# Fitting a helical minibinder to a TfoX N-terminal domain

A methionine flanked by tyrosines lies on the strands of our target, a TfoX N-terminal domain-containing protein from an unclassified Anaerotruncus. Its greasy, flexible side chain sat in the middle of the site covered by a 65-residue minibinder. Every structure and outcome here was computed, and no binding was measured.

Target sequence: MASTPDFMQFVEEQLREAGAISHYKMMGDYVVYCDLKVVGAVCGNQFYIKRLPVSEPFFPNATPVAPTGGKDTHFLVENLEDTAFLAQLVRAVCDALPPPKPKKRKEKAT

Starting binder: SIREKYYKYLEEIKKNANTSAAMFELLEFLEYIRYIGDDEAFDMAREIFKNYKEAVDLIDFVRNR

This is the structural model for those sequences.
């Protein structure tokens, strides 16, 4: 089932301590960004964080899952109330991703 | 060639282009080619997915961000 805007807003609020949280609505689900990097997804009113070497220790006994089918690329984040845990998790994932490249240097103003 | 690899991969994704799973796969590819600065790959993706509005919107979003 699709995700609701109210749930996405709730997730965004719970993640706010990790960085600059934003989202993109896609096919009734949401891509979740932290500092302009894709850190996870909201699908079926559930929040999923990218499976990376840095996120695996946060889920020592969990099996990776596929948020919308396909490959098991994420972990389900079951506890959305613990904002300190969420900030540590999302920050770790965000810091492990490549930095955004400088944008459109050819478009610079003089 | 890398262009042939991109084309084959994008065509594979397109087989399920009206699914969230395919759009998330496309997103990962688009973020990668944005990171490396490959404008030709954006052109290729946009041509391959030209008849899929959600995909075109996603391509344009990532490209212009």
């Amino acid at each position: 089932m699709a995700s609701t805007p109210d749930f996405m807003q709730f997730v965004e609020e719970q993640l706010r301590e990790a960085g600059a949280i934003s989202h993109y609505k896609m096919m009734g689900d949401y891509v979740v960004y932290c500092d302009l990097k894709v850190v996870g997804a909201v699908c079926g009113n559930q929040f999923y964080i990218k499976r990376l070497p840095v996120s695996e220790p946060f889920f020592p006994n969990a099996t990776p899952v596929a948020p919308t089918g396909g490959k098991d690329t994420h972990f389900l984040v079951e506890n959305l109330e613990d904002t300190a845990f969420l900030a540590q998790l999302v920050r770790a994932v965000c810091d492990a991703l490549p930095p955004p490249k400088p944008k459109k240097r050819k478009e610079k103003a003089t | 060639s890398i262009r042939e690899k991109y084309y084959k991969y994008l065509e594979e994704i397109k087989k399920n282009a009206n699914t969230s799973a395919a759009m998330f796969e496309l997103l990962e590819f688009l973020e990668y080619i944005r990171y490396i600065g490959d404008d030709e790959a954006f052109d290729m993706a946009r041509e391959i997915f030209k008849n899929y509005k959600e995909a075109v919107d996603l391509i344009d979003f990532v490209r212009n961000r």

Residues on the binder's second and fourth helices surrounded that methionine, the target's Met26. Each variant was made from, and compared with, the best design so far, called the template.

## 1. Glu28→Lys/Arg34→Trp

On the binder's second helix, Glu28 formed a salt bridge with the target's Lys50, while Arg34 grazed target Lys101 and Lys103. Computed binding went down sharply, and the variant could not be placed reliably enough to read its contacts. Putting a lysine opposite a lysine may have caused repulsion, but the bulky tryptophan could also have been responsible.

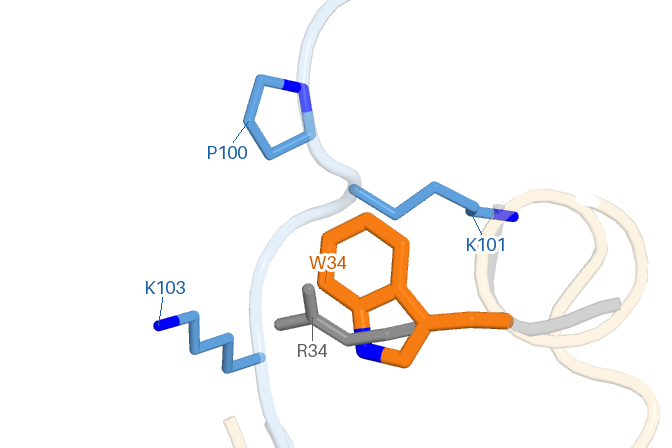
Arg34→Trp, laid onto the earlier design's pose near target Pro100, Lys101 and Lys103, with the old side chain gray, the new one orange and target residues blue. These views use one predicted model apiece and draw its polar contacts as dashes; some don't hold up in repeat predictions, and the text doesn't count them.

## 2. Phe24→Trp/Tyr35→Val

The binder's Phe24 lay against target Met26, Val31, Ala41, Cys43 and Thr68. Further along the same helix, Tyr35 leaned on target Pro98 and Lys101.

The modelled interface improved, and this became the template. Trp24 gave up Cys43 but reached the target's Tyr30 and hydrogen-bonded to its Asp29, while Val35 kept Pro98. Tryptophan plausibly suited this greasy patch with a polar rim because it combines a broad ring with an NH donor, though the mutations were not tested apart. The Glu28 salt bridge disappeared, so it was evidently dispensable.

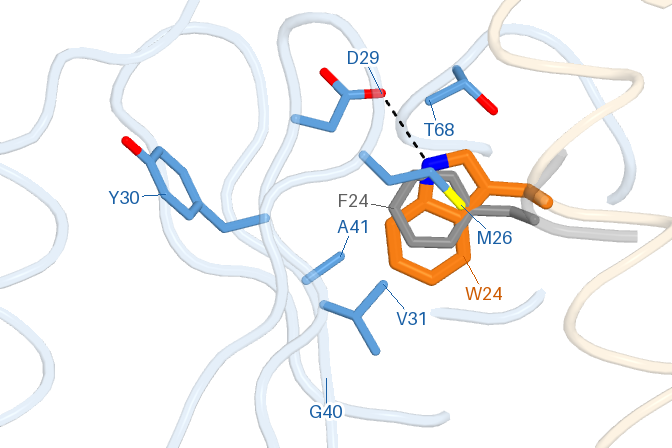
Phe24→Trp among target Met26, Asp29, Tyr30, Val31, Ala41 and Thr68.

## 3. Asn18→Gln/Phe61→His

Asn18, in a binder loop, only brushed target Met27, whereas Phe61 on the fourth helix rested against target Tyr24 and Tyr33. The variant was a poorer predicted binder and was dropped.

Gln18 remained peripheral. His61 stayed against Tyr24 and hydrogen-bonded to Tyr33, but the binder's Glu31 lost its own bond to Tyr33. That exchange may have been a poor one, although the loop mutation cannot be excluded.

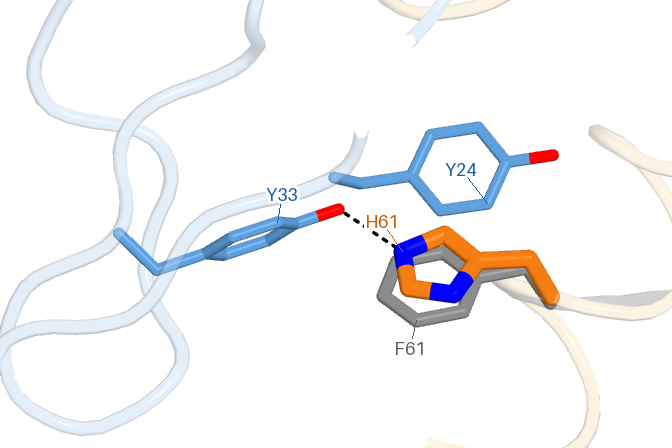
Phe61→His beside target Tyr24 and Tyr33.

## 4. Ile36→Asp/Asp57→Lys

Both binder residues were at the fringe, Ile36 near target Lys101 and Asp57 near target Tyr24. Computed binding held about level, and the template stayed. Asp36 only skimmed the target's Lys101 and Lys104, and Lys57 hardly met Tyr24, so the new charges probably had little to act on.

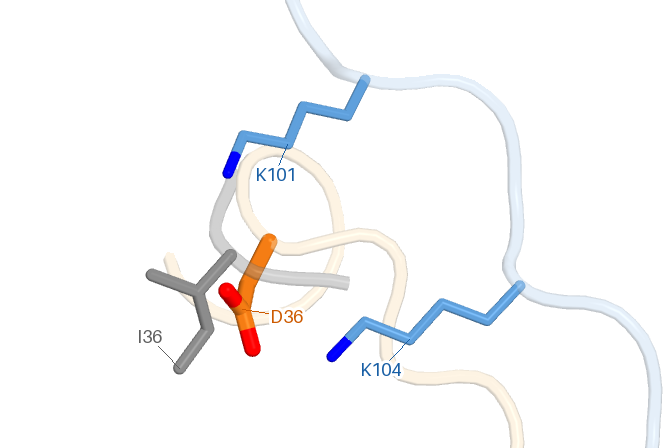
Ile36→Asp near target Lys101 and Lys104.

## 5. Val35→Glu/Leu58→Gln

The binder's Val35 touched target Pro98. Its Leu58, on the fourth helix, nestled against target Tyr24 and Met26 and made a backbone hydrogen bond to Tyr24.

The modelled interface deteriorated badly. Glu35 still reached Pro98, but Gln58 kept only Met26. Both mutations put polar groups against nonpolar surfaces, where shedding water is costly, so either could have contributed.

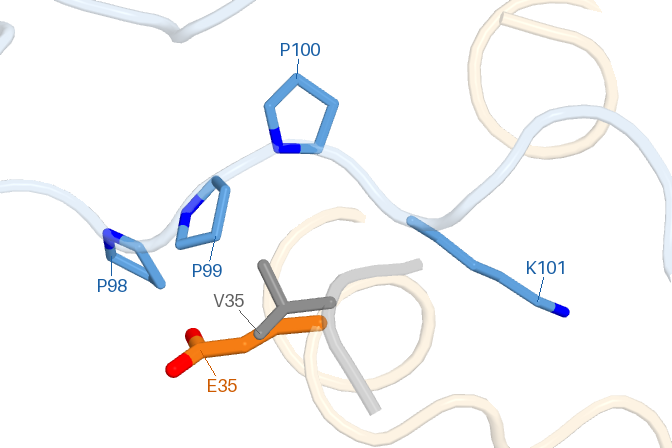
Val35→Glu beside the target's Pro98, Pro99, Pro100 and Lys101.

## 6. Met23→Leu/Asp57→Glu/Leu58→Gln

Here the binder's Met23, which covered target Met26 and Met27, changed along with the outlying Asp57 and with Leu58, the partner of target Tyr24 and Met26. The combination was computed to be strongly unfavorable.

Leu23 retained both methionines and Glu57 stayed at the edge, but Gln58 again let go of Tyr24. As the mutation shared with the previous variant, it was the leading suspect, suggesting that this spot needed a hydrophobic side chain.

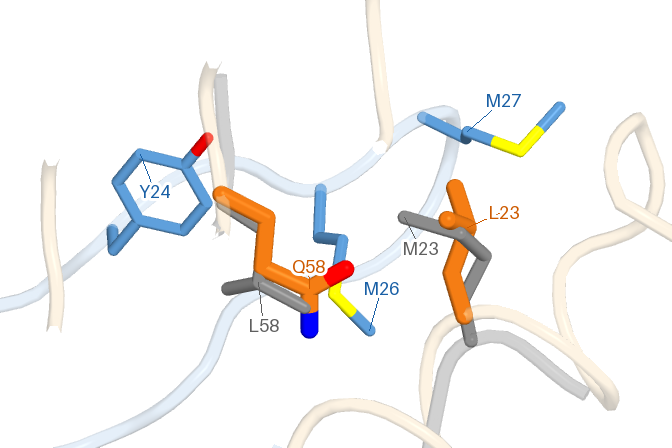
Met23→Leu and Leu58→Gln with target Tyr24, Met26 and Met27.

## 7. Ser20→Lys/Asp57→Lys/Arg65→Leu

The binder's Ser20 hydrogen-bonded to target Asp29 and touched Thr68, while Asp57 had little contact with target Tyr24. The binder's terminal Arg65 lay along target Tyr33 and Leu36, hydrogen-bonding to the former and to the backbone of the latter.

This was a better predicted binder, and all three mutations were carried forward. Lys20 formed a salt bridge with Asp29 and met target Met27, although binder Trp24 lost its bond to Asp29. Leu65 stayed against Tyr33 and made a backbone hydrogen bond to target Lys103, while the backbones of binder Val35 and target Lys101 paired up. Lys57 remained marginal, so the charge pair and the rearranged terminus were the likelier contributors.

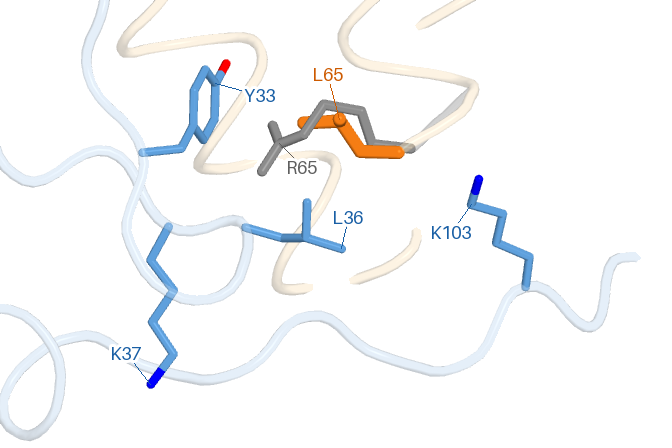
Arg65→Leu near target Tyr33, Leu36, Lys37 and Lys103.

## 8. Leu27→Lys/Val35→Met

The binder's Leu27 sat on target Val31, and Val35 met target Pro98 while sharing a backbone bond with Lys101. Computed binding fell steeply.

Lys27 touched the target's Met26 as well as Val31, and Met35 spread across its Pro98, Pro99 and Pro100, from which binder Arg34 lost contact with Pro100. The wider reach may have been outweighed by the cost of bringing a charge into a hydrophobic patch.

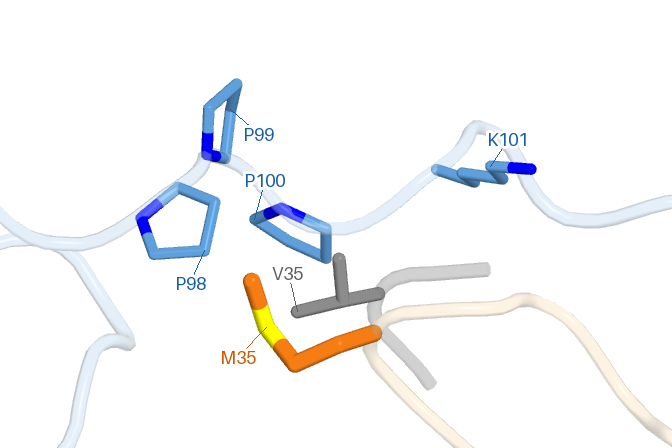
Val35→Met along target Pro98, Pro99, Pro100 and Lys101.

## 9. Leu27→Glu/Val35→Leu

The same binder positions changed again: Leu27 over target Val31, and Val35 beside target Pro98 and Lys101. The modelled interface deteriorated, so the template was retained.

Glu27 lay against target Met26 and Val31, and Leu35 extended to target Pro100. The binder's Arg34 again lost that proline, and its Glu31 traded a hydrogen bond with target Tyr33 for one with the backbone of Val38. Position 27 seemed to dislike either charge, but both tests also enlarged residue 35, which may have crowded Arg34.

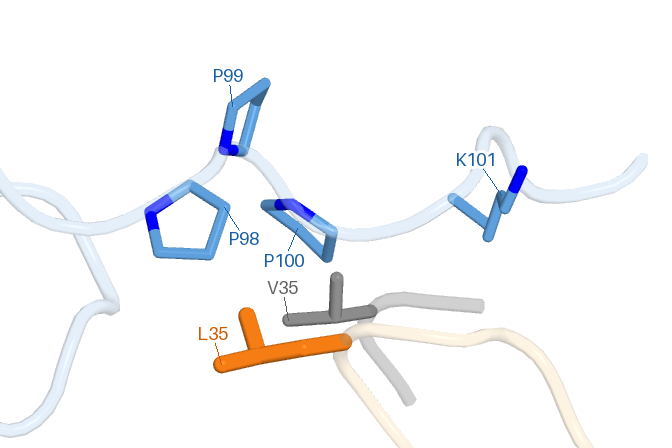
Val35→Leu along target Pro98, Pro99, Pro100 and Lys101.

## 10. Asp38→Glu/Leu65→Arg

Asp38, in a binder loop, had no lasting contact with the target. Leu65 rested on target Tyr33, with a backbone bond to Lys103. The result was a much poorer predicted binder.

Glu38 stayed unengaged. Arg65 kept Tyr33 and regained its bond to the target's Leu36 backbone, but lost Lys103, and the return of the salt bridge between binder Glu28 and target Lys50 did not compensate. Together with variant 7, this suggested that leucine suited the terminus better, perhaps because the nearby target loop was already rich in lysine.

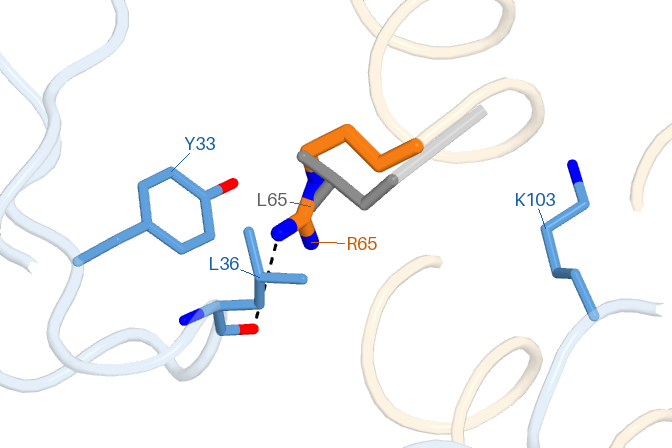
Leu65→Arg near target Tyr33, Leu36 and Lys103.

## 11. Met23→Phe/Glu54→Asp

The binder's Met23 spanned target Met26 and Met27, while Glu54 just grazed target Tyr24. The modelled interface was essentially unchanged, and neither mutation was kept. Phe23 covered the same methionines and Asp54 remained marginal. Methionines are pliable, which may have let them accommodate a ring as readily as a chain.

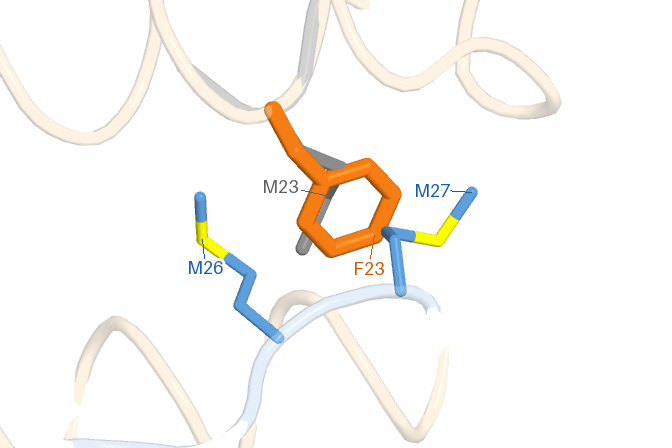
Met23→Phe against target Met26 and Met27.

## 12. Ala21→Glu/Asp39→Glu

The binder's Ala21 skirted target Thr68 and Gly69, and Asp39, on the third helix, made no consistent contact. The pair was computed to be neutral, leaving the template in place. Glu21 only brushed the same loop, now including target Gly70, and Glu39 found no partner. Both probably remained largely in water.

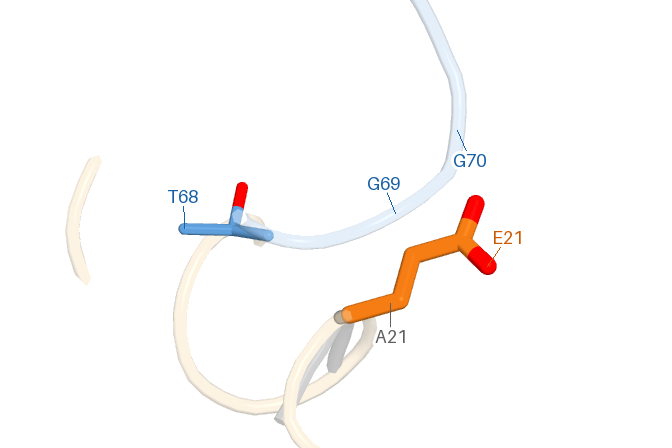
Ala21→Glu near target Thr68, Gly69 and Gly70.

## 13. Lys20→Arg/Asp39→Gly

The binder's Lys20 touched target Met27 and paired with Asp29, while binder Asp39 stood clear of the target. Computed binding went up, giving a new template.

Arg20 kept the salt bridge, lay against Asp29 and added a hydrogen bond to the backbone of target Pro67. The binder's Trp24 also recovered its bond to Asp29 and its contact with target Tyr30. Arginine's broad guanidinium group can serve several acceptors at once, a likely advantage here. Gly39 made no steady contact, though an indirect effect remained possible.

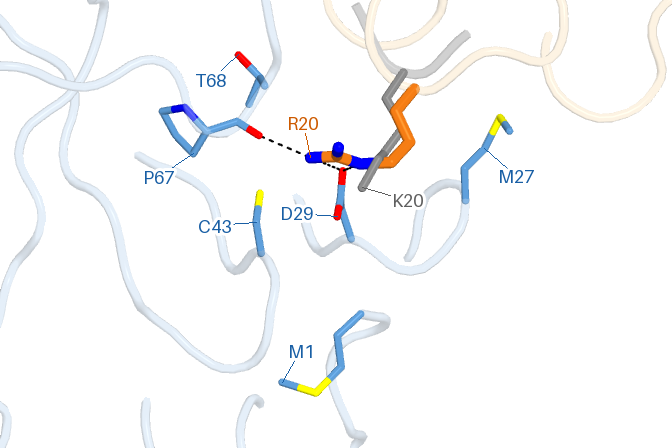
Lys20→Arg with target Met27, Asp29, Cys43, Pro67 and Thr68.

## 14. Arg20→Lys/Ile36→Asp

The binder's Arg20 linked target Asp29 and Pro67, whereas Ile36 scarcely reached target Lys101. These mutations were computed to be unfavorable.

Lys20 preserved the salt bridge but lost Pro67, and binder Trp24 came away from Asp29. Asp36 had no stable contact and had been part of a neutral variant earlier. The comparison therefore pointed to arginine offering more than its charge.

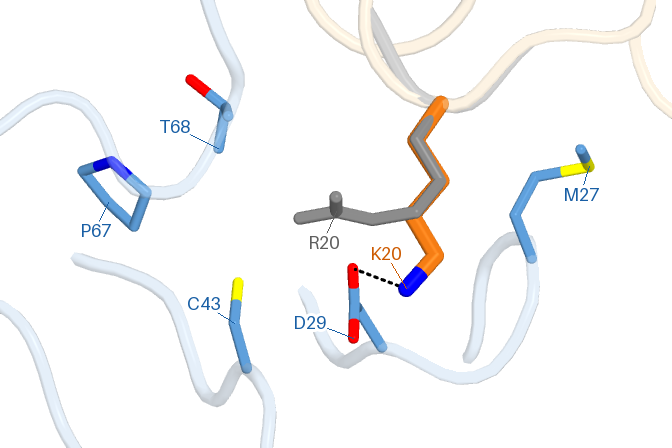
Arg20→Lys with target Met27, Asp29, Cys43, Pro67 and Thr68.

## 15. Ile59→Val/Phe61→His

On the binder's fourth helix, Ile59 did not engage the target, while Phe61 met target Tyr24 and Tyr33. Computed binding hardly moved, and the template stood.

Val59 stayed out of the interface. His61 touched both tyrosines and hydrogen-bonded to Tyr33, this time without displacing the bond from binder Glu31. That difference from variant 3 may explain why histidine was tolerated here.

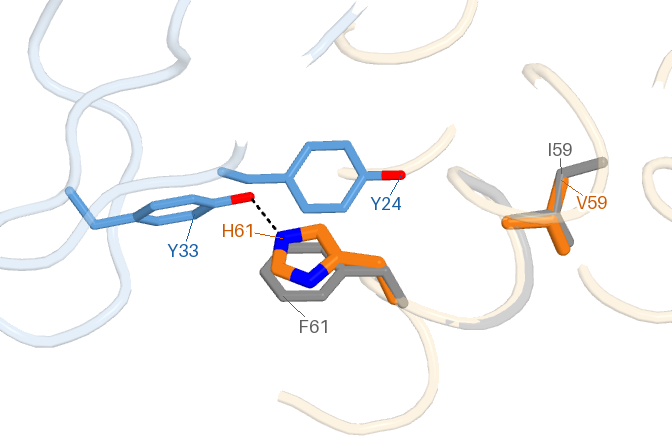
Phe61→His and Ile59→Val, shown with target Tyr24 and Tyr33.

## 16. Arg20→Leu/Lys57→Leu/Leu65→Phe

In the template, Arg20 held target Asp29 and Pro67, Lys57 had settled against target Tyr24, and Leu65 contacted target Tyr33 and Lys103. The modelled interface deteriorated severely.

Leu20 touched only target Thr68, and binder Trp24 lost both Asp29 and Tyr30. Leu57 drew back from Tyr24, while Phe65 gained target Leu36 but lost the Lys103 bond. Stripping Asp29 of its partners was a plausible major cost, though the three effects could not be separated.

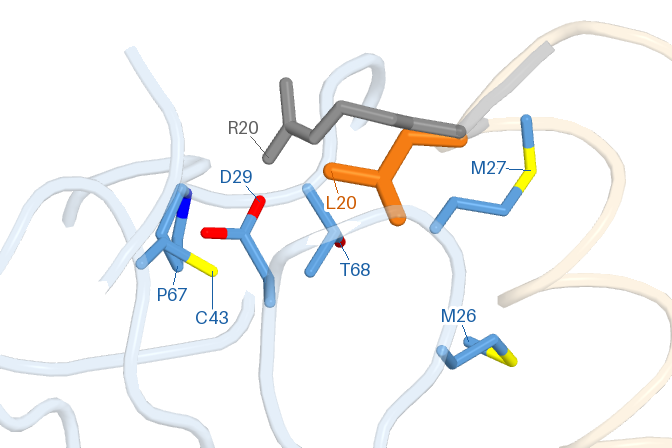
Arg20→Leu among target Met26, Met27, Asp29, Cys43, Pro67 and Thr68.

## 17. Arg20→Lys/Val35→Arg/Phe61→His

These mutations replaced the binder's Arg20 at target Asp29 and Pro67, Val35 at target Pro98 and Lys101, and Phe61 at target Tyr24 and Tyr33. Computed binding went down, and the variant was set aside.

Arg35 added target Pro100, and His61 kept both tyrosines while bonding to Tyr33. Lys20 once more lost Pro67, and binder Trp24 again parted from Asp29. The echo of variant 14 implicated position 20, without clearing the other mutations.

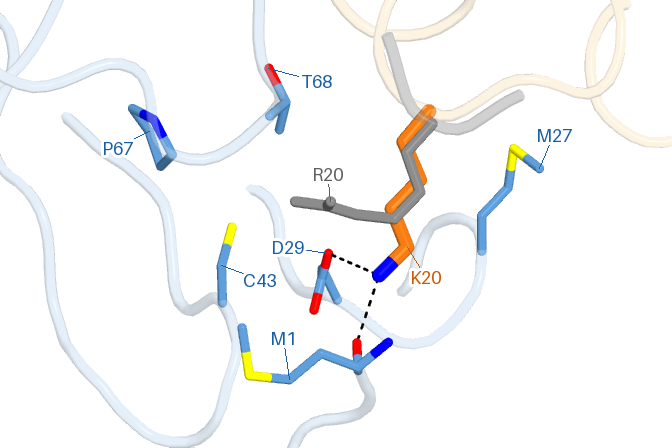
Arg20→Lys with target Met27, Asp29, Cys43, Pro67 and Thr68.

## The final design

Variant 13 was the best overall, a far better predicted binder than the start, with a confidently modelled interface. It carried Ser20→Arg/Phe24→Trp/Tyr35→Val/Asp39→Gly/Asp57→Lys/Arg65→Leu.

Final binder: SIREKYYKYLEEIKKNANTRAAMWELLEFLEYIRVIGDGEAFDMAREIFKNYKEAVKLIDFVRNL

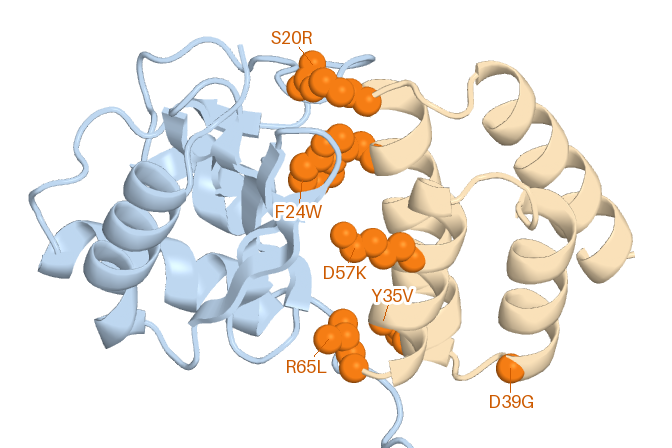
The final complex, with the target pale blue, the binder pale orange and side chains that differ from the start as orange spheres.

## What this target wants

The predictions favored a hydrophobic center with precise polar contacts at its rim. At the target's Asp29, they favored binder Arg20, which also reached the Pro67 backbone, together with Trp24, whose ring covered target Met26, Tyr30, Val31 and Ala41. The rest of the center came from nonpolar binder residues: methionine or phenylalanine at 23, leucines at 27 and 58, and a ring at 61, where phenylalanine was the safer choice.

Toward the other edge, the favored design used Glu31 to bond to target Tyr33, Arg34 to reach the target's Leu36 backbone and Pro100, a compact Val35 beside target Pro98, and Leu65 against Tyr33.

Since mutations always came in groups, the warnings are inferences. The predictions argued against a charge at binder position 27, glutamine at 58, larger residues at 35 or 65, and trading Arg20 for lysine or leucine. Extra contacts alone were no guarantee of better computed binding.